# Designing an antibody Fv against a DUF2188 domain-containing protein

The target was a DUF2188 domain-containing protein from Mycobacteriaceae.

Target sequence (unprefixed residues): MSRPDINAGAWYLRARPDGSWDVCEPTTGEAYARVTGDPETGELRVSGDPIAGEAGAEAVRRFLRQFVP

Starting Fv (heavy chain H: and light chain L:, each numbered sequentially): VH: EVQLVESGGGLVQPGGSLRLSCAASGYTIGDHIMNWVRQAPGKGLEWVGMIFPLMDIKRYNQKFKDRFTISVDKSKNTLYLQMNSLRAEDTAVYYCARIDSLNPEGSFAYWGQGTLVTVSS VL: DIQMTQSPSSLSASVGDRVTITCRASKTIDDELAWYQQKPGKAPKLLIYSASTLQSGVPSRFSGSGSGTDFTLTISSLQPEDFATYYCQQGYSNPATFGQGTKVEIK

The two are predicted to dock like this:
């Protein structure tokens, strides 16, 4: 599943081949959380660091909302 | 430099078909959300639909779903709008538009100059 | 669909006036509201996105405010080149929708 990377300001969301995003610190590239989302429903799953995870989820939610029917 | 150039507009009879093109340059069209927006003469703006080739997603304003089809030819870096069963109310300038890459929400930073479609007997 | 209602439909103002245009969404769109300027025969030009963020190259006399359902575009000191029609647009959900437009005439 191809997904674009997402620039979320303080975080950089790097797309993975399985359609999830790693929530990365932009200076180091280190992943602190992971977000998975469904473009048909807008539903998300989040794992990892709670702070990075919530920021990543917000960014993915905004991104996917434009595709939800 | 991002540039969008629409073409293919013209005069068509009701019930006819027309394919519009939007040639993109300065970026790879397959990696971005591309949109069609129209404007009837003297009227406001109306979103027609979008394609995001990277995720294999198409979305249409339901008012056009059965008559209009959006597609991309990646080898030509070109967006298309196929319009069938045209009606007088489809008379409008048709624009292609792209979302700003620095702003992931759906605002349109790049527009072509538009191409006029006139549906008349 | 989220309906966007602009007010007023048209206005006339003098150079130097403060101009305010409002836009109301039929349900919350958070801050996902854009403003466009369109001159006759031209494509729309993005002025403001995310309700209040000024697009690069747009004069600082343009500003936007609001969140949720009520939004405002302000031109702090109207200039002759600001004669145009202005549209708001929500990018929150499909279909993207636009307000009906506000025609600003310089008098």
């Amino acid at each position: 599943m191809s997904r674009p990377d997402i620039n979320a300001g303080a975080w950089y969301l790097r797309a993975r081949p399985d359609g999830s995003w790693d929530v990365c610190e932009p200076t180091t590239g280190e992943a602190y959380a992971r977000v998975t989302g469904d473009p048909e429903t807008g539903e998300l799953r989040v794992s990892g660091d709670p702070i990075a995870g919530e920021a990543g989820a917000e960014a993915v939610r905004r991104f996917l909302r434009q595709f939800v029917p | 430099e991002v540039q969008l150039v629409e073409s293919g507009g013209g005069l068509v009879q009701p019930g006819g078909s027309l394919r519009l093109s939007c040639a993109a340059s300065g970026y790879t069209i397959g990696d971005h959300i591309m949109n069609w927006v129209r404007q009837a003469p003297g009227k406001g703006l109306e979103w027609v639909g979008m394609i995001f080739p990277l995720m294999d997603i198409k979305r249409y304003n339901q008012k056009f779903k059965d008559r209009f089809t959006i597609s991309v030819d990646k080898s030509k870096n070109t967006l298309y709008l196929q319009m069938n069963s045209l009606r007088a109310e489809d008379t409008a300038v048709y624009y292609c538009a792209r979302i700003d890459s620095l702003n992931p929400e759906g605002s349109f930073a790049y527009w072509g100059q538009g191409t006029l479609v006139t549906v008349s007997s | 669909d989220i309906q966007m209602t602009q007010s007023p439909s048209s206005l006339s103002a003098s150079v130097g006036d403060r101009v305010t245009i409002t836009c109301r969404a039929s349900k919350t769109i958070d801050d996902e509201l854009a403003w466009y300027q369109q001159k006759p025969g031209k494509a729309p030009k993005l002025l403001i996105y995310s309700a209040s963020t000024l697009q690069s190259g747009v004069p600082s006399r343009f500003s936007g405010s609001g969140s949720g359902t009520d939004f405002t575009l302000t031109i702090s000191s109207l200039q002759p080149e600001d004669f145009a029609t202005y549209y708001c647009q929500q990018g929150y959900s499909n279909p993207a929708t636009f307000g009906q437009g506000t025609k600003v005439e310089i008098k």

Every structure and binding effect described here was predicted by computation, not measured.

## CDR-H2 and the target's loops

Round 1 combined H:L54M and H:M55Y. Judged against the starting design, the variant's predicted hold on the target was far looser. In CDR-H2, H:Leu54 had packed against Ser2, Arg3 and Pro4, and H:Met55 against Arg3, Pro4, Pro39 and Phe63. The variant could not be placed reliably on the target. A rigid tyrosine ring may have fitted poorly where flexible methionine had lain, but either replacement could have been responsible.

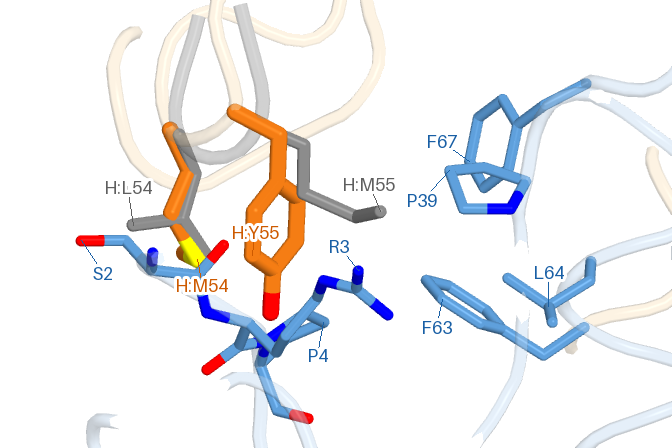
H:L54M and H:M55Y laid onto the earlier pose near Arg3, Pro4 and Phe63, with old side chains gray, new ones orange and target residues blue. The close-ups each come from a single predicted structure, whose polar contacts are dashed; only those that persist from model to model count as bonds in the text.

In round 2, with H:R59F, predicted affinity fell sharply. H:Arg59 had formed a salt bridge with Glu40, hydrogen-bonded to the Phe67 backbone and packed against Phe67 and Pro69. Phenylalanine offers neither a charge nor a side-chain hydrogen-bond donor, which probably explains why no credible complex emerged.

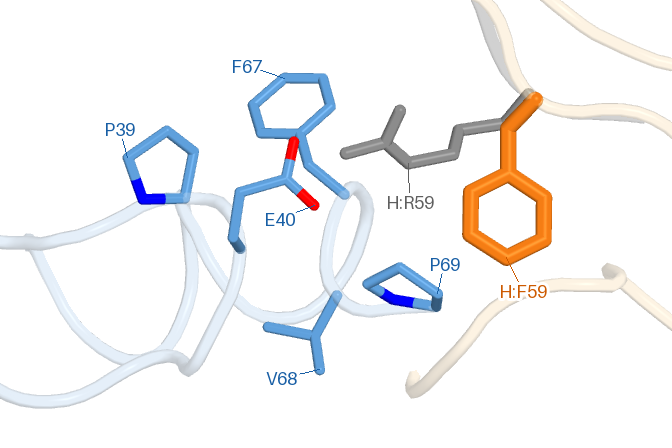
H:R59F laid onto the earlier pose beside Glu40, Phe67 and Pro69.

## CDR-L1 and the helix arginines

Modeling of round 3 suggested that, upon H:D100T and L:E32D, the binder gained affinity. Position H:100, in CDR-H3, made no lasting target contact with either side chain. The shorter L:Asp32 kept the salt bridges that glutamate had made with Arg62 and Arg65 on the target's helix. Elsewhere, H:Leu102 gained packing on Pro4, H:Pro104 on Arg62, and L:Asn94 a hydrogen bond to the Val68 backbone, while H:Leu54 lost Arg3. The loops may have settled more closely, though neither replacement could be credited alone. This variant became the incumbent, the design on which further replacements were made.

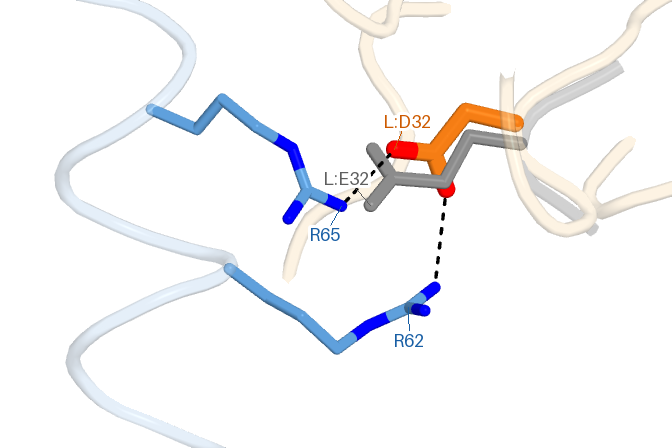
L:E32D with Arg62 and Arg65.

## The heavy-chain loops around Phe63 and Phe67

Round 4 paired H:R59M with H:P104D. The modeled grip was much weaker than the incumbent's, and the variant's position on the target was uncertain. Methionine preserved a long side chain at H:59 but could not pair with Glu40. Aspartate put a charge where H:Pro104 had packed on Arg62 and Phe63, with a backbone hydrogen bond to Arg62. Given round 2, losing the arginine might have been enough.

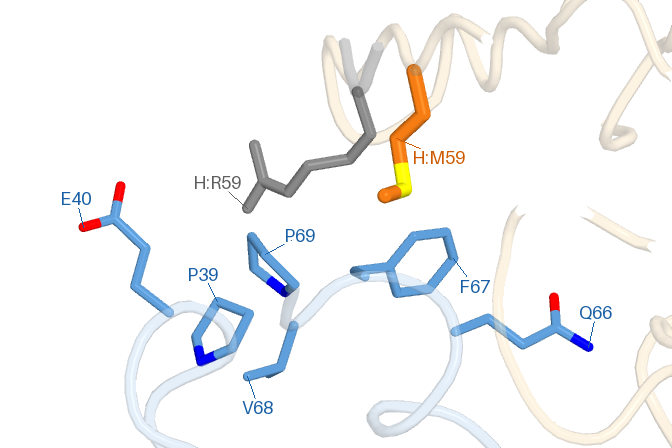
H:R59M with Glu40, Phe67 and Pro69.

With H:I57K in round 5, computed affinity fell. Lysine kept the packing of H:Ile57 on Pro39 and Phe67 and added a salt bridge to Glu40. H:Phe52 and H:Leu54 also gained packing, but H:Arg59 lost Pro69, H:Ile33 lost Gln66, and L:Asn94 lost its bond to Val68. An extra salt bridge, to a glutamate already paired with H:Arg59, apparently did not repay these disturbances.

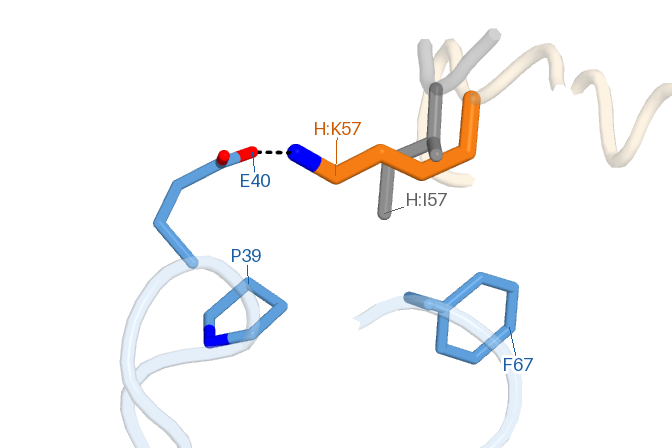
H:I57K with Pro39, Glu40 and Phe67.

Round 6 introduced H:F52L, H:I57E and H:L102V, and the model indicated a large loss of affinity. No dependable binding geometry remained. H:Phe52 had covered Pro4 and Phe67, H:Ile57 Pro39 and Phe67, and H:Leu102 Pro4 and Phe63. Two of these hydrophobic side chains shrank, and the third became an acid near Glu40. Lost packing and charge repulsion were both plausible causes.

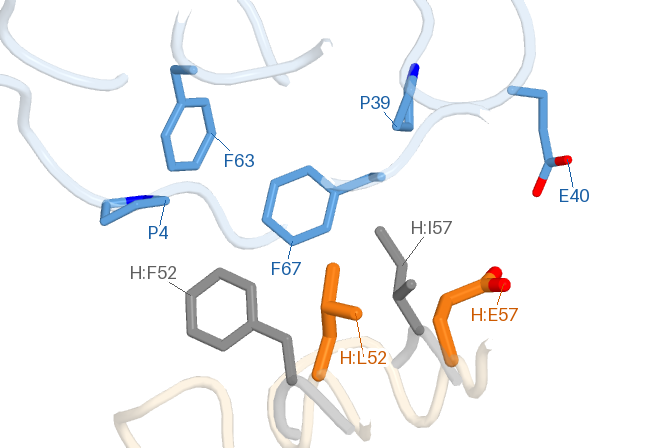
H:F52L and H:I57E laid onto the earlier pose near Pro4, Glu40 and Phe67.

In round 7, the H:L102F variant was predicted to hold the target more loosely than the incumbent. Whereas leucine had rested on Pro4 and Phe63, phenylalanine only grazed Asn7. H:Leu54 regained Arg3, but H:Ile33 lost Gln66, and L:Asp30 came close to the like-charged Glu58. The ring seemed unable to occupy leucine's place, so a larger hydrophobe gave less packing.

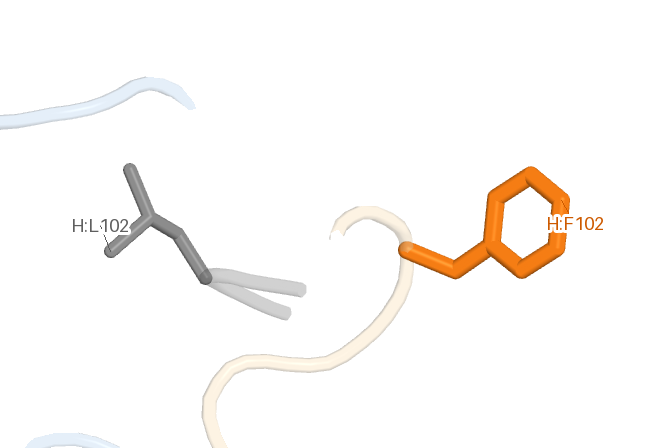
H:L102F, with the old binder laid onto the new pose and no target residue near enough to draw.

## CDR-H3, CDR-L3 and the end of the helix

With H:I99T, H:P104Y and L:N94V in round 8, predicted affinity rose. Position H:99 only brushed Gln66 before and after, and H:Tyr104 did likewise, giving up proline's contacts with Arg62 and Phe63. In CDR-L3, L:Asn94 had hydrogen-bonded to the backbones of Gln66 and Val68. Valine instead packed on Phe67 and Val68 and made a backbone-to-backbone hydrogen bond with Val68.

H:Arg59 exchanged its packing on Phe67 and Pro69 for a bond to the Pro39 backbone, L:Asp30 gained packing on Arg65, and H:Ile33 lost Gln66. Valine's match to a hydrophobic surface was an attractive explanation, but it was not tested alone. All three replacements passed into the new incumbent.

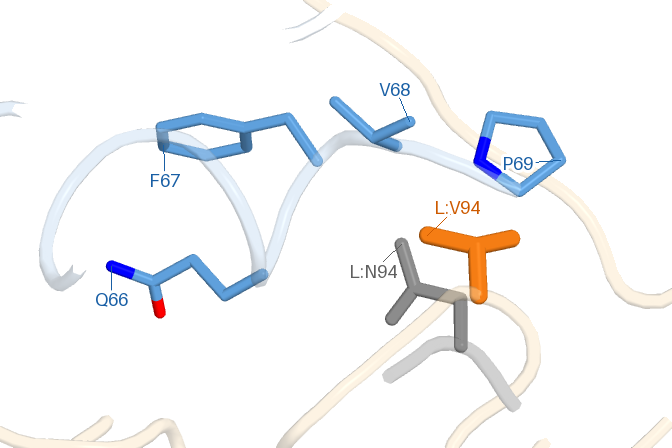
L:N94V with Gln66, Phe67, Val68 and Pro69.

## CDR-H2 at the target's N-terminus

Modeling of round 9 suggested that H:L54Y cost the binder affinity. Tyrosine kept leucine's packing on Ser2 and Pro4, reached Arg3 and added a backbone hydrogen bond to Ser2. However, H:Arg59 lost its bond to Pro39 and H:Leu102 its packing on Pro4, so the local gains may have come at the expense of neighboring contacts.

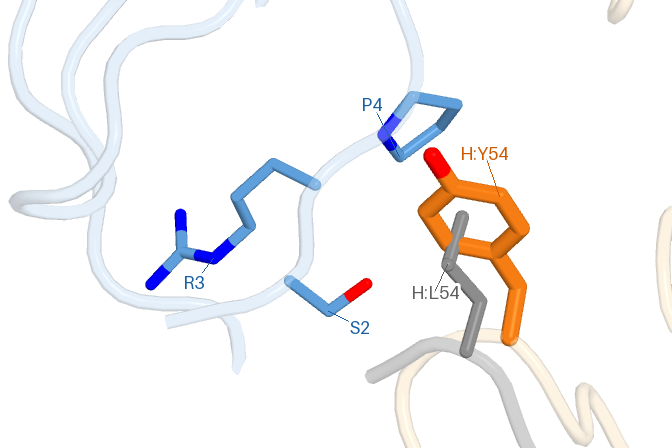
H:L54Y with Ser2, Arg3 and Pro4.

Round 10 tested H:L54F, and the predicted hold was again looser than the incumbent's. Phenylalanine made the same contacts as tyrosine, this time without losses elsewhere. The contacts did not explain the result, and the disturbances of round 9 could not be the whole reason that a ring fared worse here than leucine.

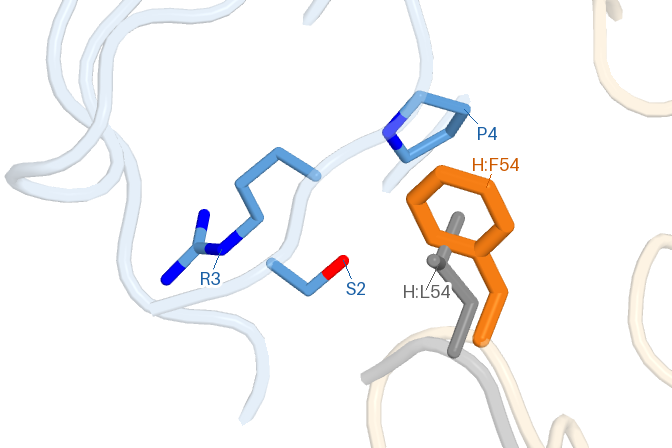
H:L54F with Ser2, Arg3 and Pro4.

## Contacts around the target's C-terminal segment

With H:R59A and L:Y92G in round 11, computed affinity dropped steeply, and the complex could not be modeled with confidence. Alanine removed the side chain that linked Glu40 and the backbones of Pro39 and Phe67. Glycine removed the ring that had lain against Arg65 and may have made CDR-L3 more flexible. The two effects could not be separated.

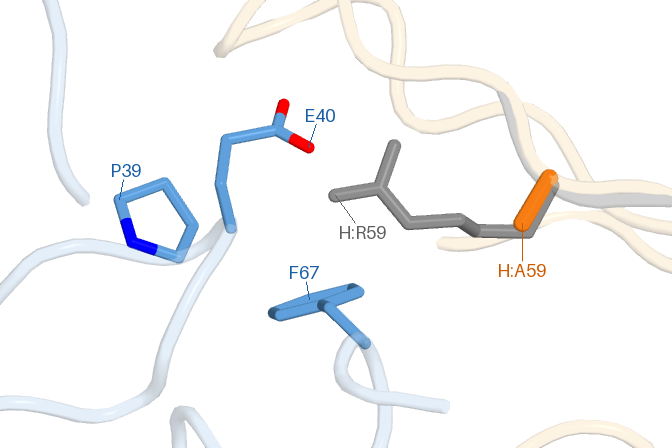
H:R59A laid onto the earlier pose near Pro39, Glu40 and Phe67.

In round 12, modeling pointed to a large loss of affinity upon L:S93Y. L:Ser93 had only skimmed Arg65, Val68 and Pro69, yet the tyrosine variant found no convincing placement. Serine's light contact probably reflected a small side chain in a confined space, with little room for a ring.

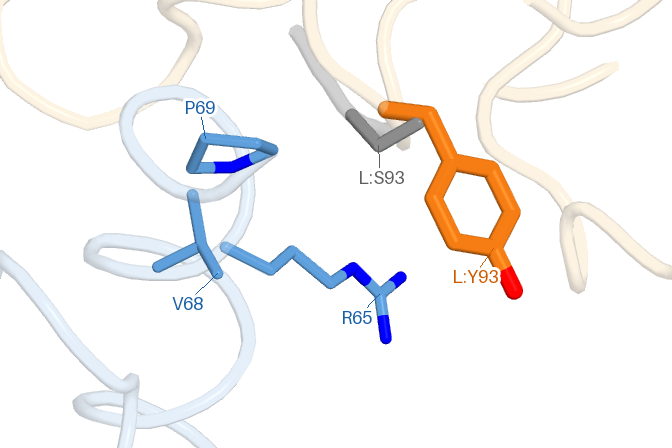
L:S93Y laid onto the earlier pose beside Arg65, Val68 and Pro69.

## The loops flanking Pro4 and Asn7

Round 13 combined H:L54Q, H:R59Y and H:L102E. Against the incumbent, the predicted hold was far looser, with no trustworthy pose. Both leucines that had packed on Pro4 became polar, and tyrosine could not reproduce the salt bridge to Glu40. Individual blame was uncertain, but the result matched the other variants lacking H:Arg59.

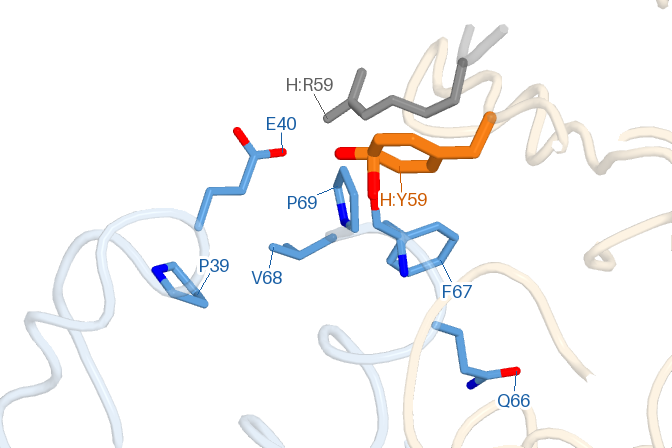
H:R59Y with Pro39, Glu40 and Phe67.

With H:L54G, L:D31N and L:G91S in round 14, modeled affinity declined. H:Gly54 gave up leucine's packing on Ser2 and Pro4, merely grazing Met1 and Ser2. L:Asn31 reduced a salt bridge with Arg62 to a neutral hydrogen bond. Position L:91 stayed marginal, brushing Arg65 as well as Gln66. H:Arg59 regained packing on Phe67, but H:Met55 lost Pro4 and L:Asp30 lost its packing on Arg65. Reduced cover of Pro4 and weaker charge pairing could both have contributed.

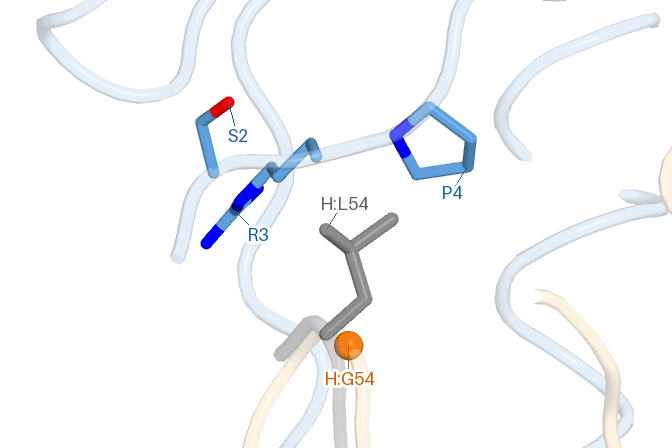
H:L54G with Ser2, Arg3 and Pro4.

For round 15, the calculations suggested that H:N103Y greatly weakened binding. H:Asn103, in CDR-H3, had hydrogen-bonded to the backbone of Asn7, and the variant yielded no reliable complex. A short amide can approach a backbone closely, whereas tyrosine probably both broke that bond and crowded the site.

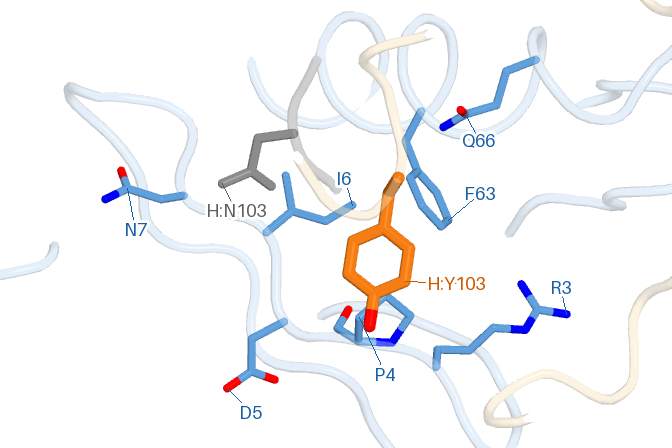
H:N103Y laid onto the earlier pose near Pro4, Ile6, Asn7 and Phe63.

## Heavy-chain positions in and around the contact surface

In round 16, the H:S101T variant's predicted hold was firmer than the incumbent's. Neither serine nor threonine touched the target steadily, so the contacts gave no explanation. A β-branched residue may have steadied CDR-H3 next to H:Leu102 and H:Asn103. The replacement was carried forward.

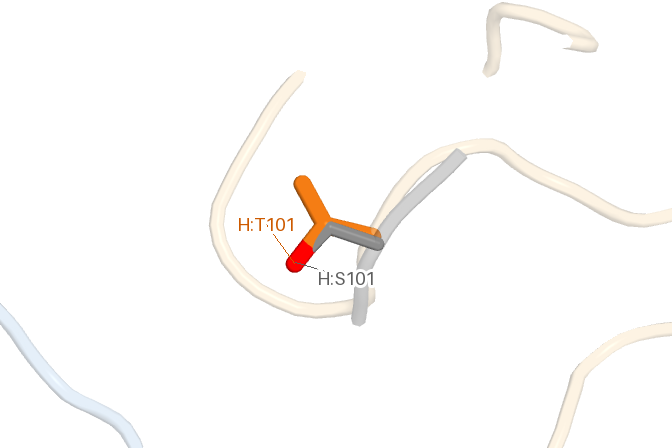
H:S101T, with no target residue near enough to draw.

With H:K58I in round 17, predicted affinity stayed about where it was. Although H:58 lay between the contacting H:Ile57 and H:Arg59, neither lysine nor isoleucine engaged the target consistently, which probably made the change in chemistry unimportant. The incumbent kept its lysine.

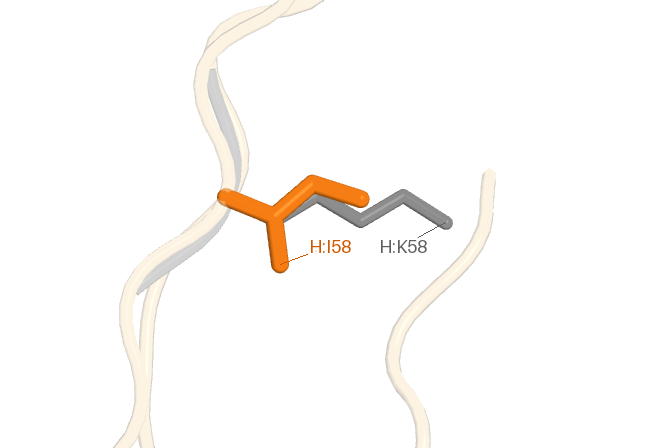
H:K58I, with no target residue near enough to draw.

Modeling of round 18 suggested that, upon H:L54S, H:I57W and H:Y104E, the binder lost much of its affinity. No well-defined complex remained. Serine offered little to replace leucine's packing on Ser2 and Pro4, tryptophan may have been too bulky for isoleucine's place against Pro39 and Phe67, and glutamate added a charge where tyrosine had just reached Gln66. None could be singled out.

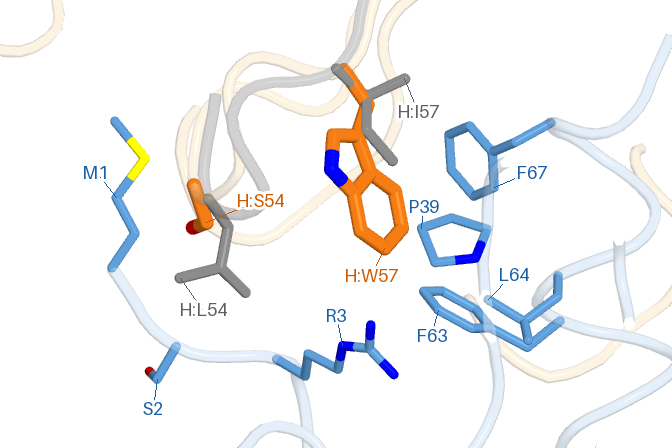
H:L54S and H:I57W with Ser2, Arg3, Pro39 and Phe67.

## What the target wants from a binder

The best design was that of round 16, carrying H:I99T, H:D100T, H:S101T, H:P104Y, L:E32D and L:N94V. It was predicted to bind far better than the starting Fv, through a confidently modeled interface.

Final sequence: VH: EVQLVESGGGLVQPGGSLRLSCAASGYTIGDHIMNWVRQAPGKGLEWVGMIFPLMDIKRYNQKFKDRFTISVDKSKNTLYLQMNSLRAEDTAVYYCARTTTLNYEGSFAYWGQGTLVTVSS VL: DIQMTQSPSSLSASVGDRVTITCRASKTIDDDLAWYQQKPGKAPKLLIYSASTLQSGVPSRFSGSGSGTDFTLTISSLQPEDFATYYCQQGYSVPATFGQGTKVEIK

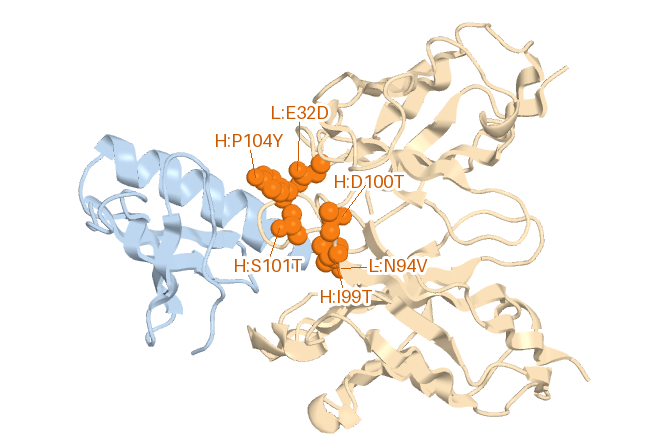
The final complex, with the target pale blue, the binder pale orange and side chains that differ from the start as orange spheres.

The predictions favored hydrophobic cover for the surface formed by Pro4, Pro39, Phe63 and Phe67. H:Ile33, H:Met50, H:Phe52, H:Leu54, H:Met55, H:Ile57 and H:Leu102 supplied it, and L:Val94 extended it to Val68 and Pro69. Fit appeared to matter more than bulk, since leucine outperformed aromatic residues at both H:54 and H:102.

Around this surface, the models favored specific polar partners. H:Arg59 paired with Glu40 and bonded to the Pro39 and Phe67 backbones, and every variant without it was predicted to bind far worse. H:Asn103 supplied a compact partner for the Asn7 backbone. Aspartates at L:30, L:31 and L:32 complemented Arg62 and Arg65, with L:Tyr92 packed against Arg65. Threonines at H:99 to H:101 made little direct contact, and only H:Thr101 was shown to improve the prediction on its own.

The predictions argued against removing H:Arg59, placing tyrosine at L:93 or H:103, putting a charge at H:57, and stripping hydrophobic cover from Pro4. They also warned against judging a replacement by its own new contacts, because both an added salt bridge and an added hydrogen bond accompanied weaker predicted binding.